Biochemist: The target is a DUF192 domain-containing protein from Waddlia chondrophila.

Target sequence: MLRFFLCFFYPFVLFAKTIPITIETADTDEKRIWGLMGRDRLPKNHGMLFIYDKQRYLSVWMFNTRIDLSAAFIDNKGIITEIRQLQAYPEIMDPDRPVLSLNDLRLYPPQDPIVLFFRKKRATSLHQVRYVLEMQMGWFKKHGIRPGDRLQWNPGENKATIQLQKRTKRDILSPKGE

Starting binder: DESSIEELFKELREILENSGDYFLFMMYYVMLKEELKKRADDDDDEEELEEKYKQLREIYEEFERDGRAAGSDEEEE

The two are predicted to dock like this:
Amino acid sequence: MLRFFLCFFYPFVLFAKTIPITIETADTDEKRIWGLMGRDRLPKNHGMLFIYDKQRYLSVWMFNTRIDLSAAFIDNKGIITEIRQLQAYPEIMDPDRPVLSLNDLRLYPPQDPIVLFFRKKRATSLHQVRYVLEMQMGWFKKHGIRPGDRLQWNPGENKATIQLQKRTKRDILSPKGE
Amino acid sequence: DESSIEELFKELREILENSGDYFLFMMYYVMLKEELKKRADDDDDEEELEEKYKQLREIYEEFERDGRAAGSDEEEE
């Protein structure tokens, strides 16, 4: 009397965690300047990828922006170098000078106090970067995305993924203080 | 109109001379490009437009050469 219990332990395969997103691309001067101006919300897991032709130090600001954002600065290898929080200040915009298109930007000369307010609050990258990914504020944190994680994007596509790097025990206990 | 174009050129030069803020410069650069495209559609004076495009390119190249990438001007505040 023989009973066979065939227990297969499949070797469990550790997959790098990936998070799919949809994006709008800003690959022209006009699209990059306009960015997400005038938006009242973003769709779930959706953002804007700003694309530059070469690496440089970049600043982002929240002029004429109505939603709180987070910006991931990304180098030419697709590595997120830093993530910055960008608070919106729609109440600072002048209601008598609405900005509904690029042409309306002329209503705000460079020395305008409103321009100076947003310029003072700009976020500047600490490294040379090729891309900026803007998502709704809190989105990166919610998905556990941190500097060192990688954006994977094929040029011309309206979708991308973020590949999370393995975490060490040190990284888990002290995810950042920055 | 032509006064709008000259005003935008003046604003670009002022930004370049005073702050070099990337986003502010690009705002006025984009506005000026749009205005020149509008004139190209409506205007037969190709020589004048070519001179304006040359001026715009020279200002942009000066901005790029200055190394005033964001972060190099933190001392201005």

Every structure and binding outcome here is a prediction, with no laboratory measurement behind it.

The first candidate is I15M, in the binder's first helix. What happens?

Structural biologist: Computed binding holds about level. Methionine rests against the target's Pro110 as isoleucine does, so either hydrophobic side chain seems adequate. The starting design remains the parent sequence, the one each candidate is built on and compared with.

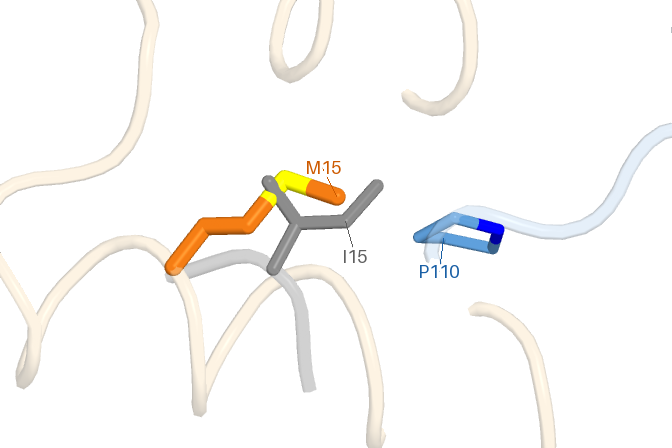
I15M beside target Pro110, with the old side chain gray, the new one orange and target residues blue. In every panel, a dashed line is a polar contact in that particular model; some don't hold up in repeat predictions, and the text doesn't count them.

Biochemist: What about D21G, in the loop before the second helix?

Structural biologist: It is predicted to diminish binding. Binder Asp21 lies against target Arg119 and forms a salt bridge with it, which glycine cannot do. Losing that pairing may be the cause, but the candidate has no reliable pose to confirm it. We keep aspartate.

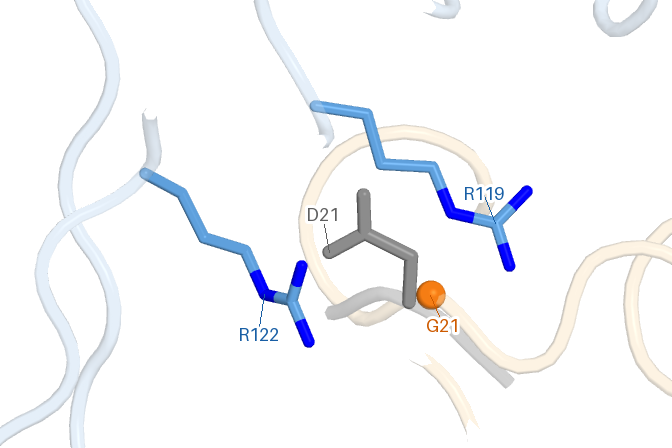
D21G with target Arg119 and Arg122.

Biochemist: And E77Q, at the binder's C-terminus?

Structural biologist: Computed binding hardly moves. The glutamate only grazes target Lys120, and glutamine finds no lasting partner, so this charge appears to matter little. The parent sequence stays.

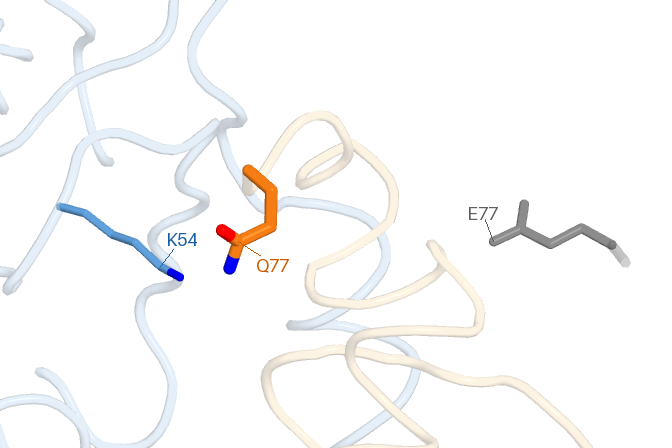
E77Q near target Lys54, with the old binder laid onto the new pose.

Biochemist: How does M27F fare, in the second helix?

Structural biologist: Computed binding goes up sharply. Methionine sits against the target's Trp61 and Leu105; phenylalanine keeps both and reaches Ile33 too. A broad, rigid ring probably fills this hydrophobic patch better than a flexible chain. The binder also shifts, bringing its Tyr22 against target Arg56. This becomes the parent sequence.

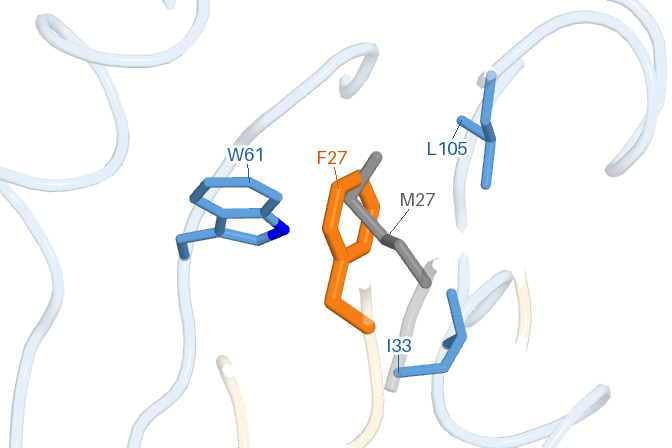
M27F among target Ile33, Trp61 and Leu105.

Biochemist: What does E74R do in the binder's tail?

Structural biologist: It is predicted to boost binding. Neither glutamate nor arginine holds a steady contact with the target, so the contacts don't explain the gain. Arg74 is carried forward.

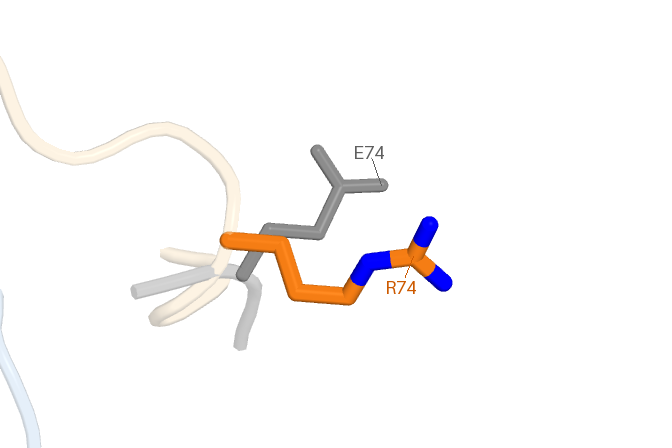
E74R, with no target residue close enough to be drawn.

Biochemist: And G71Q, also in the tail?

Structural biologist: The predicted stability of the complex is about the same. Glycine skims target Lys54, Gln55 and Gln128, while glutamine settles against Lys54. That contact brings no evident benefit, and glycine stays.

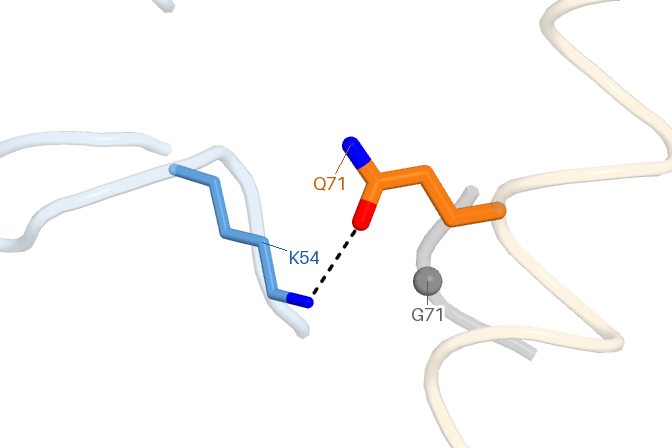
G71Q beside target Lys54, with the old binder laid onto the new pose.

Biochemist: Suppose that change comes with others, as E11Y+G71Q+E76Q?

Structural biologist: Computed binding goes down. In the first helix, binder Glu11 touches target Pro110, hydrogen-bonds to Gln111 and forms a salt bridge with Arg119. Tyrosine instead lies against Arg106, Pro109 and Pro110, bonding to the Arg106 backbone. In the tail, Gln76 loses glutamate's hydrogen bond to target Gln55, and Gln71 merely brushes target Tyr57. The lost polar contacts may matter, but the pose moves and no single change can be blamed. None is kept.

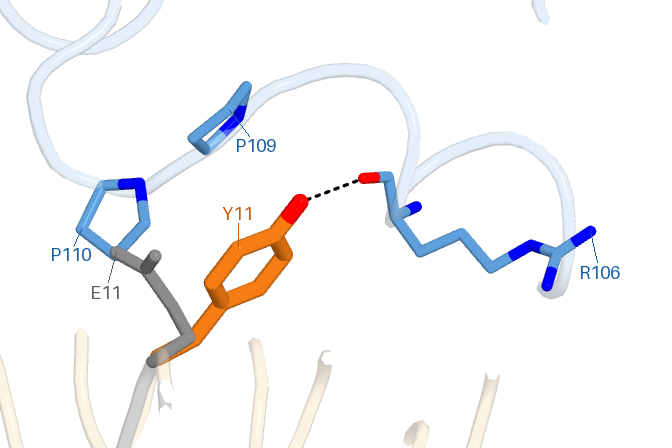
E11Y with target Arg106, Pro109 and Pro110, the old binder laid onto the new pose.

Biochemist: What comes of I15D+F23T+E75L?

Structural biologist: The set is predicted to destabilize the complex severely. In the second helix, binder Phe23 covers target Ile33, Ser59 and Trp61, whereas the small, polar threonine reaches only Trp61. Binder Asp15 gains a salt bridge to target Arg119, but Glu11 loses its own as the pose shifts, and Leu75 has no steady partner. Reduced hydrophobic cover is a plausible cause, though not an isolated one. The parent sequence stands.

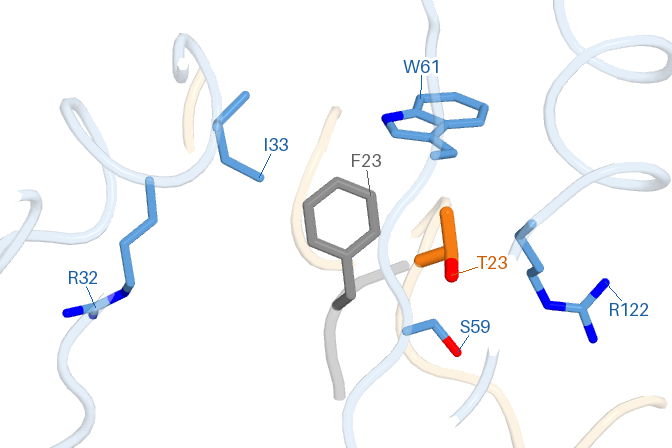
F23T near target Ile33, Ser59 and Trp61.

Biochemist: And F23L+M31A+E34Q, all in the second helix?

Structural biologist: Together they are predicted to stabilize the complex. Binder Leu23 keeps target Ser59 and Trp61 but gives up Ile33. Ala31 largely withdraws from target Leu105, and Gln34 rests on target Leu102 as glutamate does, without the charge. The binder resettles, with its Leu24 against Trp61 and its Asp21 paired with Arg119. Smaller side chains may allow a better seating, but this candidate alone can't assign the credit. All three changes enter the parent sequence.

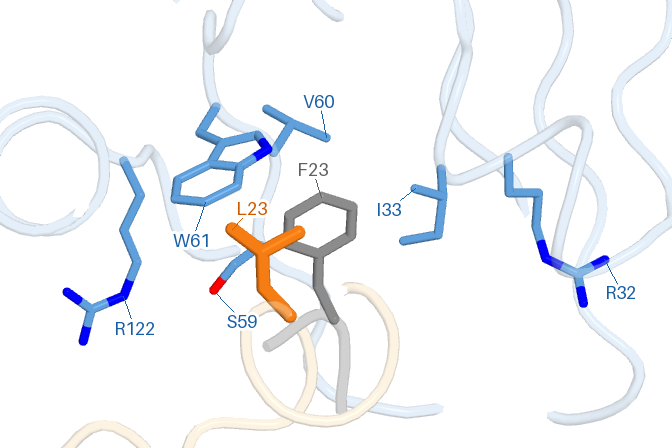
F23L near target Ile33, Ser59 and Trp61.

Biochemist: What about L8M, in the first helix?

Structural biologist: It leaves computed binding essentially unchanged. Both side chains lean on target Arg106, and their similar size and hydrophobicity probably make them interchangeable here. Leucine is retained.

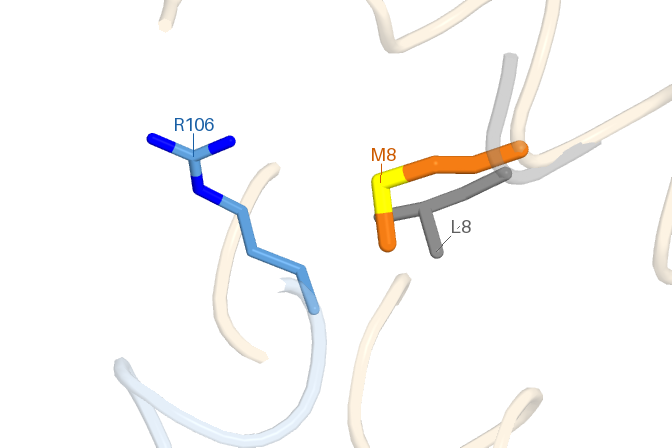
L8M beside target Arg106.

Biochemist: How does F27W turn out?

Structural biologist: Computed binding goes down. Binder Phe27 now contacts target Ile33, Trp61, Phe63 and Leu105. Tryptophan touches all of these and adds Met37, yet the binder is displaced and its Glu35 no longer lies against target Arg106. I infer that the patch suits a ring of phenylalanine's size, and that the larger indole disturbs the fit. We keep Phe27.

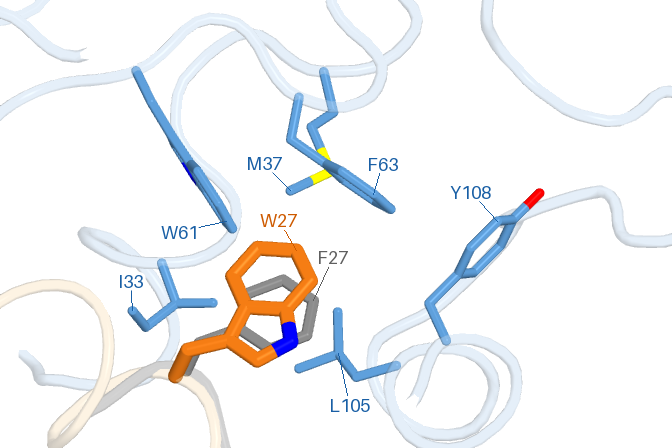
F27W among target Ile33, Met37, Trp61, Phe63 and Leu105.

Biochemist: And S72Y, in the tail?

Structural biologist: No real difference in binding is predicted. Serine is at the fringe of target Tyr57, and tyrosine only skims Tyr57 and Gln128. The ring apparently finds nowhere to bury itself, and the parent sequence is unchanged.

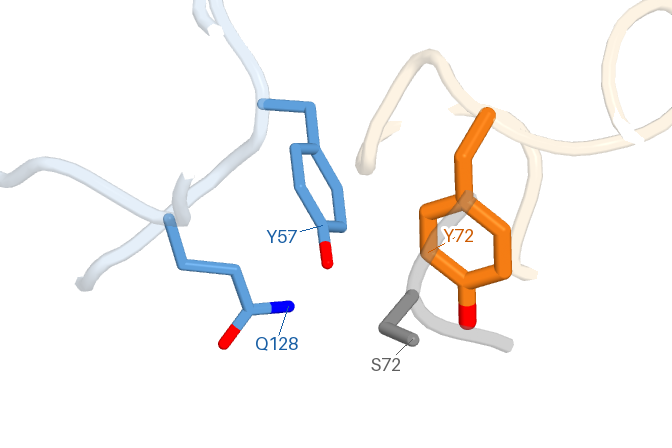
S72Y near target Tyr57 and Gln128, with the old binder laid onto the new pose.

Biochemist: What happens with L23E+A31F+S72G?

Structural biologist: Computed binding goes down steeply. Binder Glu23 leaves target Trp61, lying along Leu58 and Ser59 and hydrogen-bonding to Tyr52. Phe31 presses on target Leu105 and Arg106, while Gly72, like serine, hardly meets Tyr57. As the pose shifts, binder Leu24 also loses Trp61. A charge at 23 or bulk at 31 could be responsible, and the two can't be separated. The candidate is dropped.

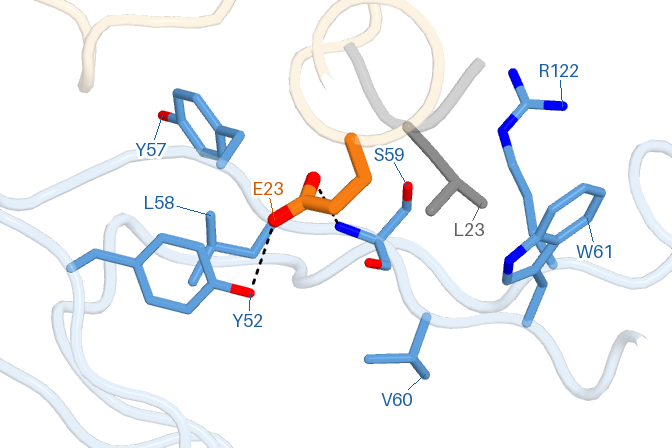
L23E near target Tyr52, Leu58, Ser59 and Trp61.

Biochemist: And S4A+Y22F+F27D?

Structural biologist: That is predicted to diminish binding greatly, and no trustworthy pose emerges. In the parent sequence, Ser4 grazes target Arg106, Tyr22 rests on target Arg56, and Phe27 occupies the hydrophobic patch. The first two changes each remove a hydroxyl, while aspartate replaces a well-packed ring with a charge that is costly to bury. F27D is my main suspect, but only by inference. Nothing is carried forward.

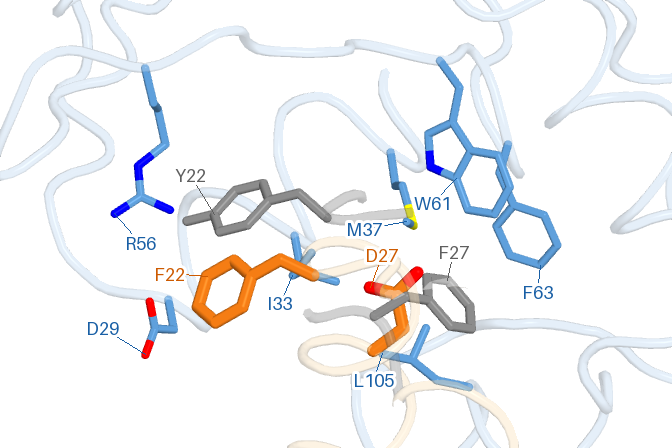
F27D and Y22F near target Ile33, Arg56, Trp61, Phe63 and Leu105, with the variant laid onto the earlier design's pose.

Biochemist: What does L23F do, restoring the original residue?

Structural biologist: It is predicted to destabilize the complex. Phenylalanine adds target Ile33 to leucine's Ser59 and Trp61, but the binder moves and its Asp21 loses the salt bridge to target Arg119. This isolates position 23: in this background leucine is favored, perhaps because it covers Trp61 without crowding the interface. Leu23 stays.

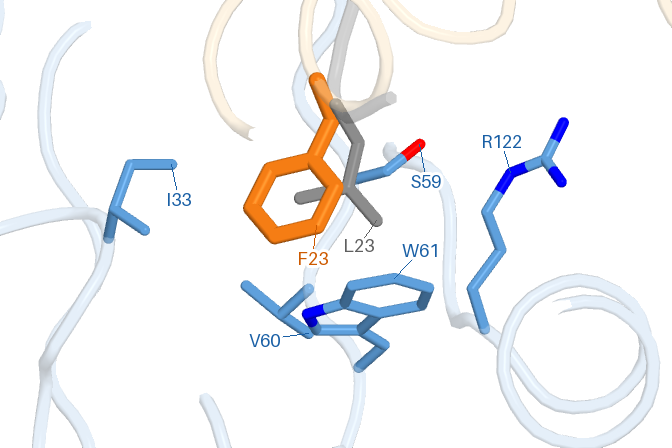
L23F with target Ile33, Ser59 and Trp61.

Biochemist: How about E11K+E35N+S72I?

Structural biologist: Computed binding goes down with these. Binder Glu35, in the second helix, forms a salt bridge with target Arg106; the shorter, neutral asparagine scarcely reaches Arg106 or Asn103. Lys11 keeps glutamate's contact with target Pro110, and Ile72 picks up target Lys54. The broken bridge may contribute, as may the charge reversal at 11. The parent sequence is retained.

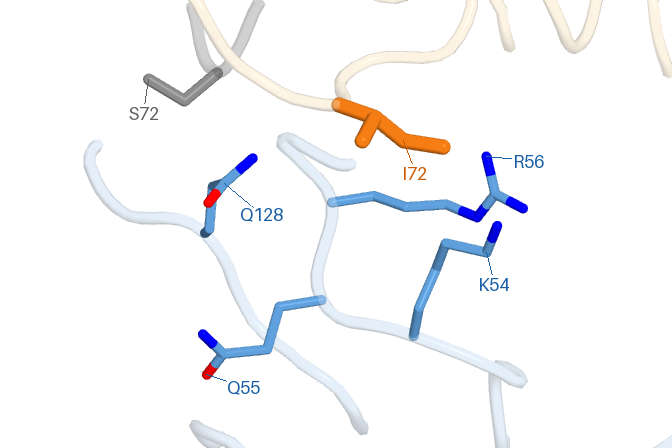
S72I near target Lys54, Gln55, Arg56 and Gln128, with the old binder laid onto the new pose.

Biochemist: And D21V, in the loop?

Structural biologist: The change is predicted to diminish binding drastically. Aspartate's salt bridge to target Arg119 disappears, and valine makes no stable contact. The pose shifts, and binder Leu8 and Glu11 come away from target Arg106 and Pro110. With glycine also unfavorable here, the carboxylate likely helps anchor the binder. We keep Asp21.

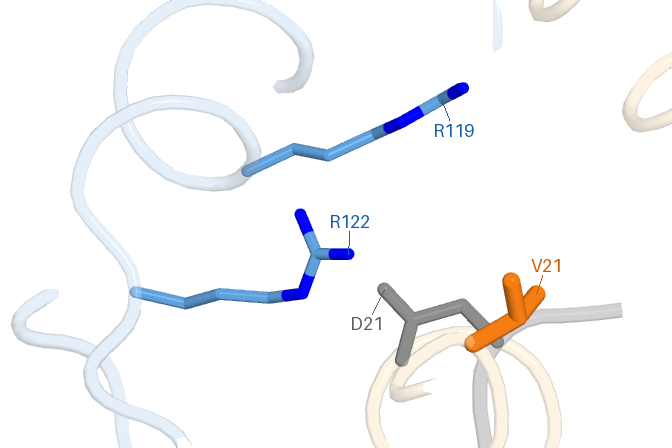
D21V with target Arg119 and Arg122.

Biochemist: What is the effect of Q34R, in the second helix?

Structural biologist: Computed binding stays roughly where it is. Arginine keeps glutamine's contact with target Leu102, and adds a hydrogen bond to Asn103 and a salt bridge to Glu30. However, binder Lys33 loses its own bridge to Glu30, so the gain may amount to an exchange of partners. Glutamine remains.

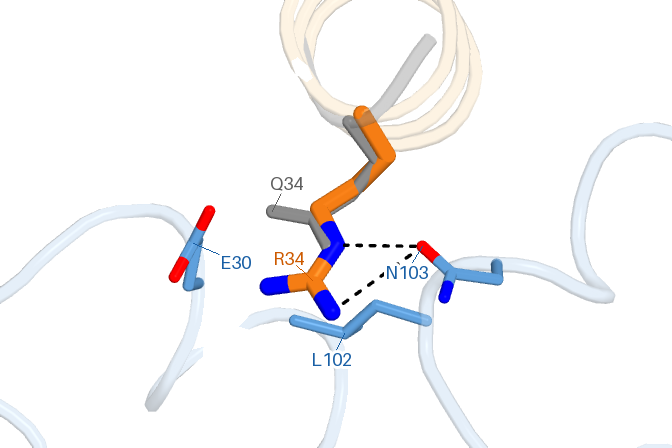
Q34R with target Glu30, Leu102 and Asn103.

Biochemist: Which design comes out best overall?

Structural biologist: The one carrying F23L+M27F+M31A+E34Q+E74R. Its computed binding is far above the starting design's, and its interface is predicted with confidence.

Its sequence is: DESSIEELFKELREILENSGDYLLFMFYYVALKQELKKRADDDDDEEELEEKYKQLREIYEEFERDGRAAGSDREEE

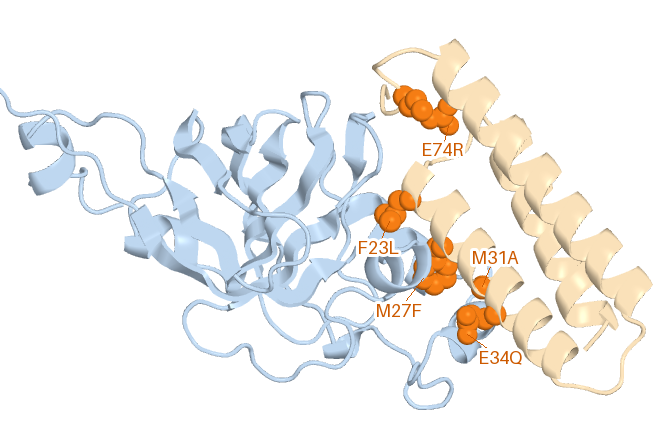
The whole final complex, with the target pale blue, the binder pale orange and side chains that differ from the start shown as orange spheres.

Biochemist: So what does this target want from a binder?

Structural biologist: The predictions favor a hydrophobic face on the second helix, with side chains of the right size. Phenylalanine at 27 suits the target's Ile33, Trp61, Phe63 and Leu105 better than methionine or tryptophan, and leucine at 23 is preferred to phenylalanine beside target Ser59 and Trp61. Binder Leu24 also meets Trp61, Tyr28 lies along target Tyr108 to Pro110 with hydrogen bonds to the backbone, and Val30 contacts target Ile33 and Leu102, although none of these is varied. Ala31 and Gln34 belong to the best design without being shown to help individually.

Around that face, the predictions favor acidic residues opposite the target's basic ones. The clearest case is binder Asp21 with target Arg119. Binder Glu35 with target Arg106 has weaker support, and binder Glu64 pairs with target Lys54 and Arg56 but goes untested. Single changes in the first helix and tail mostly make little difference, apart from the unexplained gain with Arg74.

They argue against removing the charge at 21, oversizing 23 or 27 and, less certainly, putting polar or charged residues at those two positions. An added contact is not enough: it seems to pay only when the rest of the interface stays well seated.